Target: UPF0145 protein YbjQ from Salmonella enteritidis PT4.

Target sequence: MQFSTTPTLEGQSIVEYCGVVTGEAILGANIFRDFFAGIRDIVGGRSGAYEKELRKAREIAFQELGEQAKALGADAVVGIDIDYETVGKDGSMLMVSVSGTAVKTRR

Starting nanobody, numbered sequentially along the chain: QVQLVESGGGLVQAGGSLRLSCAASGFTVSRNIMGWYRQAPGKQRELVAAISLADSTGYADFVEGRFTISRGNAKNTVYLQMNSLSVEDTAVYYCATKVPSRGRELRMYWGQGTQVTVSS

Co-folded model of the target and the binder:
Amino acid sequence: MQFSTTPTLEGQSIVEYCGVVTGEAILGANIFRDFFAGIRDIVGGRSGAYEKELRKAREIAFQELGEQAKALGADAVVGIDIDYETVGKDGSMLMVSVSGTAVKTRR
Amino acid sequence: QVQLVESGGGLVQAGGSLRLSCAASGFTVSRNIMGWYRQAPGKQRELVAAISLADSTGYADFVEGRFTISRGNAKNTVYLQMNSLSVEDTAVYYCATKVPSRGRELRMYWGQGTQVTVSS
Repeated sequence: MQFSTTPTLEGQSIVEYCGVVTGEAILGANIFRDFFAGIRDIVGGRSGAYEKELRKAREIAFQELGEQAKALGADAVVGIDIDYETVGKDGSMLMVSVSGTAVKTRR
Repeated sequence: QVQLVESGGGLVQAGGSLRLSCAASGFTVSRNIMGWYRQAPGKQRELVAAISLADSTGYADFVEGRFTISRGNAKNTVYLQMNSLSVEDTAVYYCATKVPSRGRELRMYWGQGTQVTVSS
């Protein structure tokens, strides 16, 4: 599955618009605090653990995006947008969400 | 739809061990933060253990190294291995996850719970 933020792909023609696809993942840097207390500080700020959680969340969001696109018979997802938003009662969690248009392509 | 089903509870003598399982459907365990909670009669539900997206784990202070949370991703299942159980661990144990709802709120999903009873 090919992903792009651009609306088109160099050297390929879009022959079918299969639909809008999305993916999401919820992130917390201190998992114990994220379940009971609101996030005020992500533990460590510069911690490798936080960066790993953020990278994993992005990977999950794109995996879901690609699975939806594959279910629609698409070759690629174009016009991808990545969004980071605080969620939960006190903004205790971070959500990574991705969206895009699933398409069939031809060279 | 999100569904969580706990199993593995039962009666055990103090010092014994139990392994709880939480079978999930309607979402993927490996892609979500998962937790175990417990509630004893007349007490508030409290977090026992949680596991992050990148498999970092956290435990309540009362666990004192006796419990281990893990995932069985091939079975879409979360586990709680409980060792060195004491009477104070007697409670209904719940599996839980947080999922976004409309309006950017998080919704907690709970299973029906499994009873753990520790006899002296």

All structures and binding effects described here were predicted computationally, and none was measured.

## Round 1: A50→I, A54→Q, K98→N

In the binder's CDR2, A50 grazed target I31, while A54 lay against target K52 and E53 and made a backbone hydrogen bond to E53. In CDR3, K98 rested on target F35. Mutating all three was predicted to be harmless but no improvement, so the starting design remained the baseline.

The pose shifted: I50 met target I31, F35 and F36, Q54 added K56, and N98 moved to M93. Lost contacts with target E64 and G88 may have offset these gains.

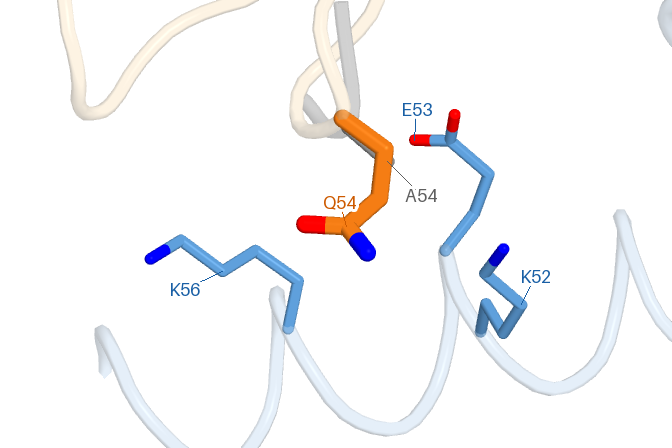
A54→Q is shown beside target K52, E53 and K56, with the old side chain gray, the new one orange and target residues blue. These views use one predicted model apiece and draw its polar contacts as dashes; only those that persist from model to model count as bonds in the text.

## Round 2: I33→L, M34→L, L53→G

Binder I33 in CDR1 touched target L27, I31 and F35, whereas its neighbor M34 had no consistent partner. L53 in CDR2 contacted target A57 and I60 and hydrogen-bonded through its backbone to E53. The triple mutant greatly underperformed in silico and was dropped.

No reliable pose emerged. Glycine removes a hydrophobic side chain and loosens the backbone, a plausible cost that could not be separated from the other mutations.

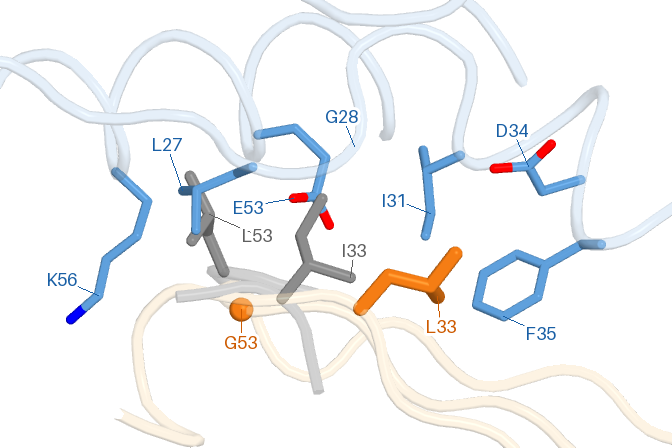
I33→L and L53→G are shown with target L27, I31, F35, E53 and nearby residues.

## Round 3: R31→F, I33→P, M108→I

In CDR1, binder R31 formed a salt bridge with target E67 and leaned on I60 and E64, while I33 sat against target L27, I31 and F35. M108 in CDR3 only brushed target F35. The combination was predicted to diminish binding and was not kept.

The binder could not be placed with confidence. Phenylalanine cannot form the salt bridge and proline may distort CDR1, so either could have contributed.

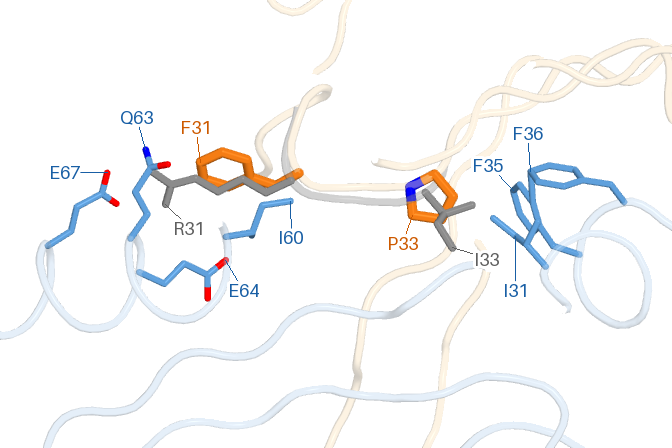
I33→P and R31→F are shown with target I31, F35, F36, I60, Q63, E64 and E67.

## Round 4: M34→R

Binder M34 in CDR1, which had no stable target contact, was mutated alone. Arginine was predicted to be harmful, and methionine stayed.

There was no dependable pose to interpret. This position usually points into the nanobody core, where a long, positively charged side chain may fit poorly.

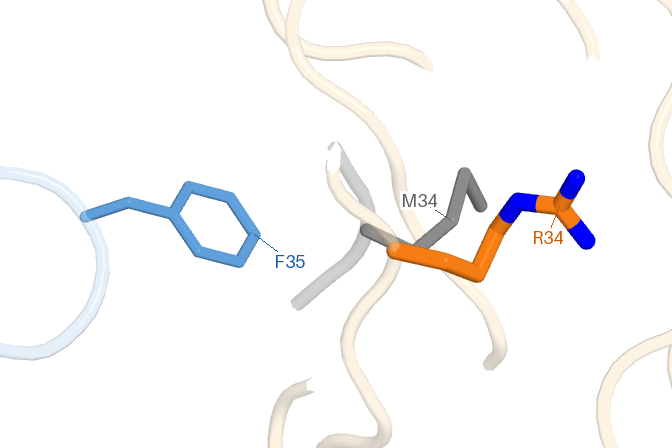
M34→R is shown with target F35.

## Round 5: I33→L, A54→Y, L106→P

Each binder CDR received a mutation. I33 had contacted target L27, I31 and F35, A54 had adjoined target K52 and E53, and L106 had covered target I26, V87, G88 and M93. Predicted binding was sharply diminished, leaving the baseline unchanged.

With no trustworthy pose, the cause remained open. I33→L was shared with the large loss in round 2, which cast suspicion on it without isolating it.

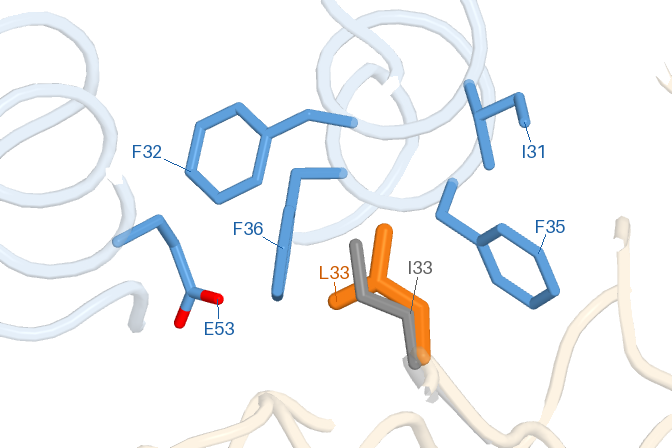
I33→L is shown with target I31, F32, F35, F36 and E53, with the old binder superimposed on the new pose.

## Round 6: R31→Y, L106→P

These mutations replaced binder R31, the salt-bridge partner of target E67, and binder L106, which lay on the target's strands. The pair performed on a par with the baseline in silico and was not adopted.

Y31 lay along the target helix at I60 and E64 and hydrogen-bonded to Q63 and E67, perhaps compensating for the salt bridge. P106 retained target I26 and M93 but lost V87 and G88.

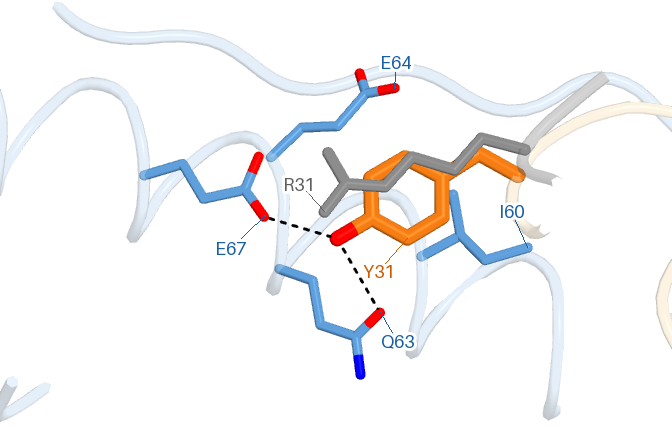
R31→Y is shown with target I60, Q63, E64 and E67.

## Round 7: S56→N, K98→A

Binder S56 in CDR2 had only marginal contact with target I31 and E53, and K98 in CDR3 lay against target F35. The double mutant outperformed the starting design in silico and became the baseline.

N56 hydrogen-bonded to target E53, while A98 just reached I26. In a shifted pose, binder I33 exchanged target I31 for I26, G28 and F32. The new bond may have helped, or removing a long, charged lysine may have let the binder settle against this hydrophobic surface.

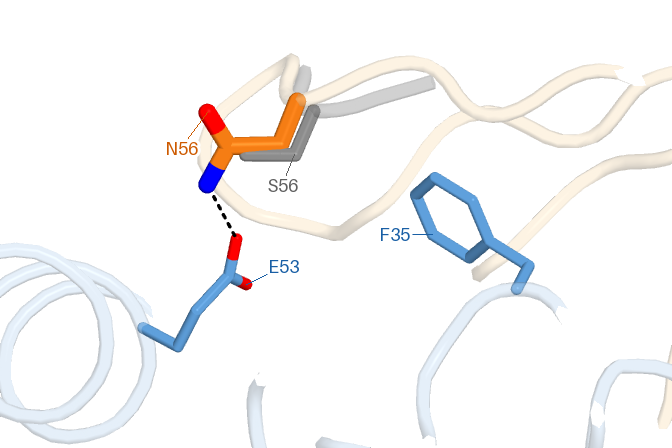
S56→N is shown with target F35 and E53.

## Round 8: R31→Y, A54→S, M108→E

In the new baseline, binder R31 touched target I60 and E67, A54 touched K52 and E53, and M108 touched I31. The predicted effect of the mutations was neutral, and none was retained.

Y31 again hydrogen-bonded to target Q63 and E67, S54 added a hydrogen bond to E53, and E108 stayed on I31. The extra polar bonds may have done little more than repay the cost of displacing water.

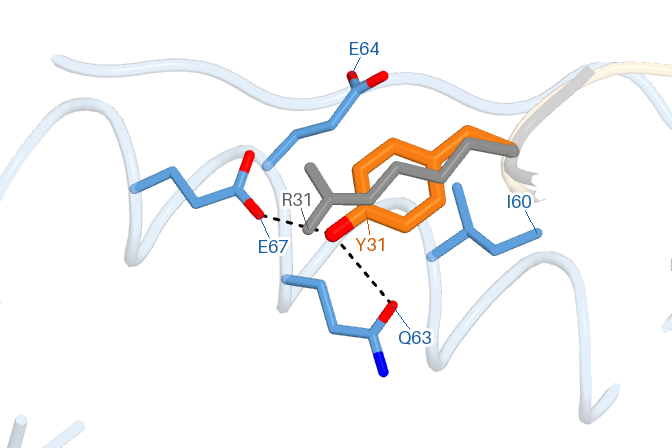
R31→Y is shown beside target helix residues I60, Q63, E64 and E67.

## Round 9: M34→D, N56→R

Binder M34 now skimmed target F32, and N56 held its hydrogen bond to target E53. Placing charges at both positions was predicted to be harmless, though without benefit, so the baseline stood.

R56 traded the bond for contact with target I39, possibly an even exchange. D34 still only skimmed F32, and the contacts did not explain why aspartate was tolerated where arginine had not been.

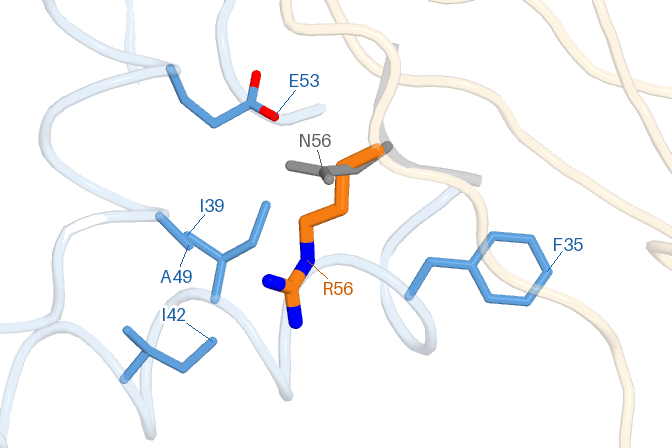
N56→R is shown with target F35, I39, I42, A49 and E53.

## Round 10: L106→P

Binder L106 in CDR3, now resting on target I26 and M93, was mutated by itself. Proline was predicted to boost binding and was carried forward.

P106 kept both partners and added target V87. Binder A98 and M108 also gained target M93, and binder E105 reached G88. The rigid ring may have shaped CDR3 to suit the target's strands. Round 6 had shown no such gain, so the benefit probably depended on the accompanying residues or the shifted pose.

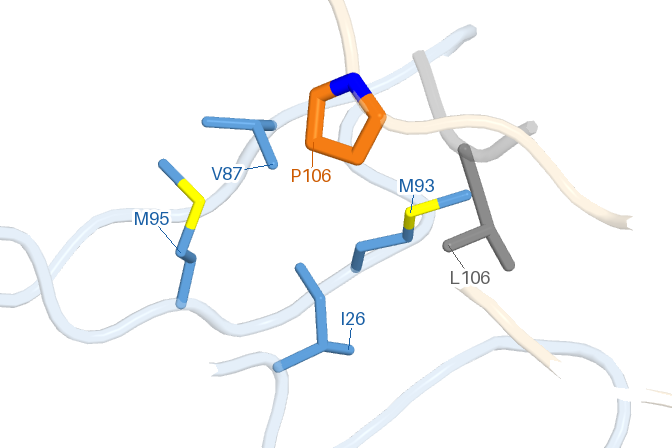
L106→P is shown with target I26, V87, M93 and M95, with the old binder superimposed on the new pose.

## Round 11: A96→Y

Binder A96, at the base of CDR3, made glancing contact with target I31 and F32. Tyrosine left predicted binding about the same and was not kept.

Y96 pressed against target I31, but binder Y37 and M108 lost their packing there. The larger ring apparently redistributed contact without improving it.

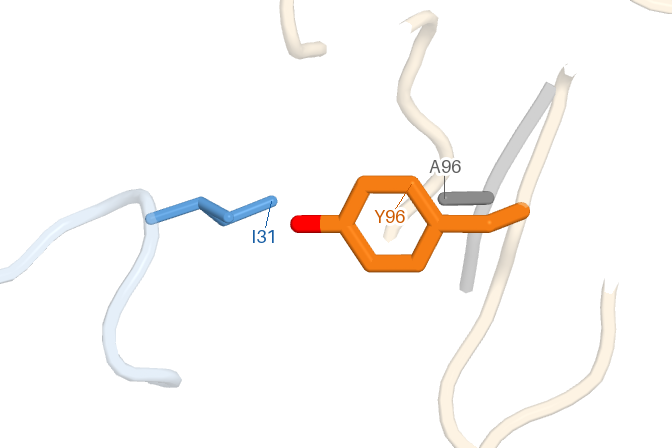
A96→Y is shown with target I31.

## Round 12: V29→I, V99→T, M108→I

Binder V29 in CDR1 had no persistent target contact. In CDR3, V99 grazed target I26, and M108 lay on target I31 and M93. Together the mutations were predicted to be slightly helpful, and all entered the baseline.

The new residues had the same contacts as the old, leaving the small gain unexplained.

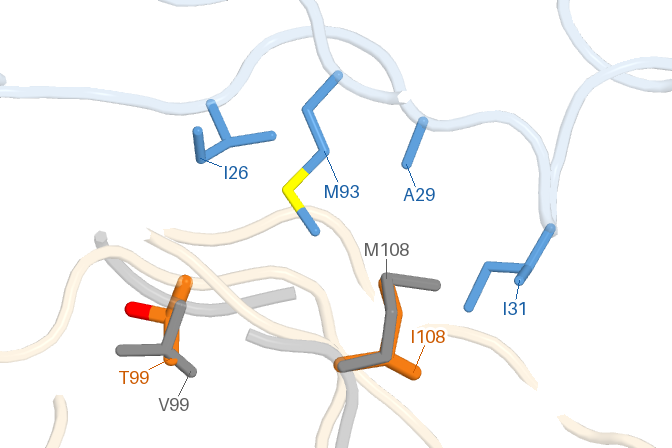
M108→I and V99→T are shown with target I26, A29, I31 and M93.

## Round 13: N56→S

Binder N56, hydrogen-bonded to target E53, was returned to serine. The reversion roughly matched the baseline in silico, and asparagine was retained.

S56 lost the bond and only brushed target F36, I39 and E53. The bond thus appeared dispensable, pointing to K98→A as the likelier source of the gain in round 7, although the background had since changed.

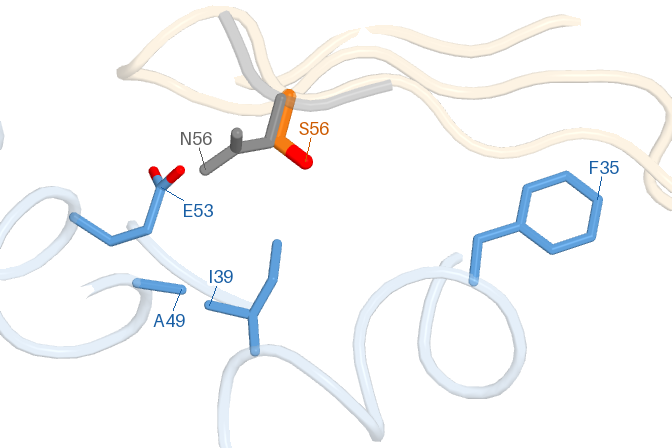
N56→S is shown with target F35, I39, A49 and E53.

## Round 14: N56→R, T97→L

Binder N56 bonded to target E53, while T97 in CDR3 lightly touched target F32. This variant underperformed in silico and was discarded.

R56 moved to target F36, and L97 found no stable partner. Packing was lost between binder Y37 and target I31, and between binder A98 and target M93. Since R56 had been tolerated in round 9, the bulkier residue at 97 was the more likely cause.

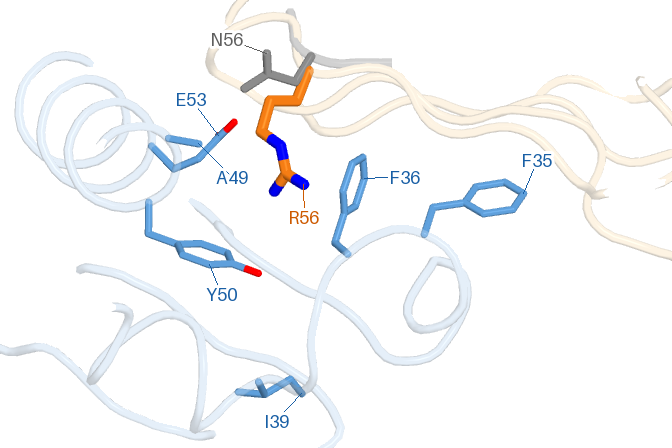
N56→R is shown with target F35, F36, I39, A49, Y50 and E53.

## Round 15: T97→Y, R107→S

In the binder's CDR3, T97 and R107 made only faint contact with target F32 and M93, respectively. Replacing them was predicted to be harmful, and the baseline held.

Y97 scarcely reached target I31 and F32, and S107 had no lasting contact. Binder Y37 and A98 lost the same packing as in round 14, suggesting that enlarging position 97 disturbed its surroundings, though neither round isolated it.

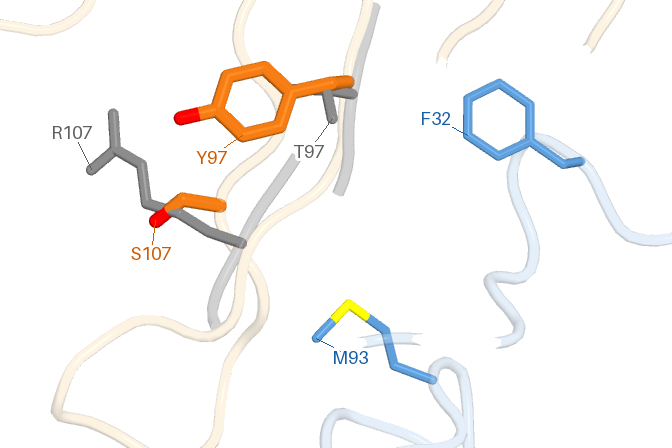
T97→Y and R107→S are shown with target F32 and M93.

## Resulting design and predicted preferences

The best design came from round 12 and carried V29→I, S56→N, K98→A, V99→T, L106→P and M108→I. It far outperformed the starting design in silico, with an interface predicted at moderate confidence.

Final sequence: QVQLVESGGGLVQAGGSLRLSCAASGFTISRNIMGWYRQAPGKQRELVAAISLADNTGYADFVEGRFTISRGNAKNTVYLQMNSLSVEDTAVYYCATATPSRGREPRIYWGQGTQVTVSS

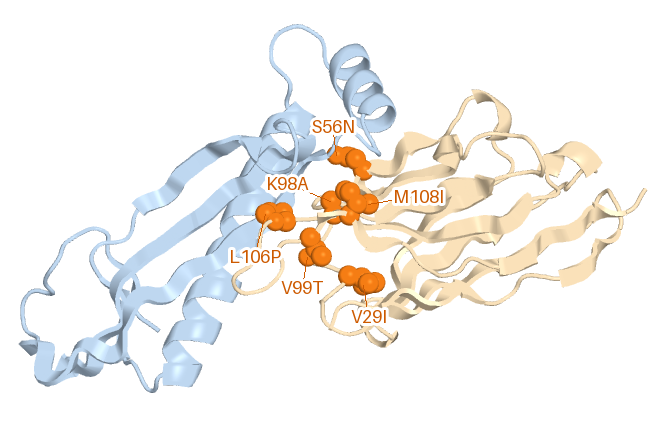
The final complex is shown with the target pale blue, the binder pale orange and side chains that differ from the start as orange spheres.

The predictions favored compact, nonpolar CDR3 side chains against YbjQ: A98 on target M93, P100 on E24 and I26, P106 on I26 and V87, and I108 on I31 and M93. Hydrophobic or aromatic binder residues I33, Y37, L47 and A50 covered the target stretch from L27 to F35. In CDR2, S52, N56 and the backbone at 53 and 54 hydrogen-bonded to target E53, while the leucine at 53 supplied nonpolar contact with target L27, K56, A57 and I60. Binder position 31 suited a polar partner for target E67, either arginine or tyrosine, and position 56 was permissive.

The predictions disfavored arginine at binder position 34. On the weaker evidence of combined mutations, they also argued against lysine at 98, bulky residues at 97, leucine or proline at 33, and glycine at 53. Extra hydrogen bonds or larger side chains did not reliably improve predicted binding, and the gains appeared to come mainly from the fit of CDR3.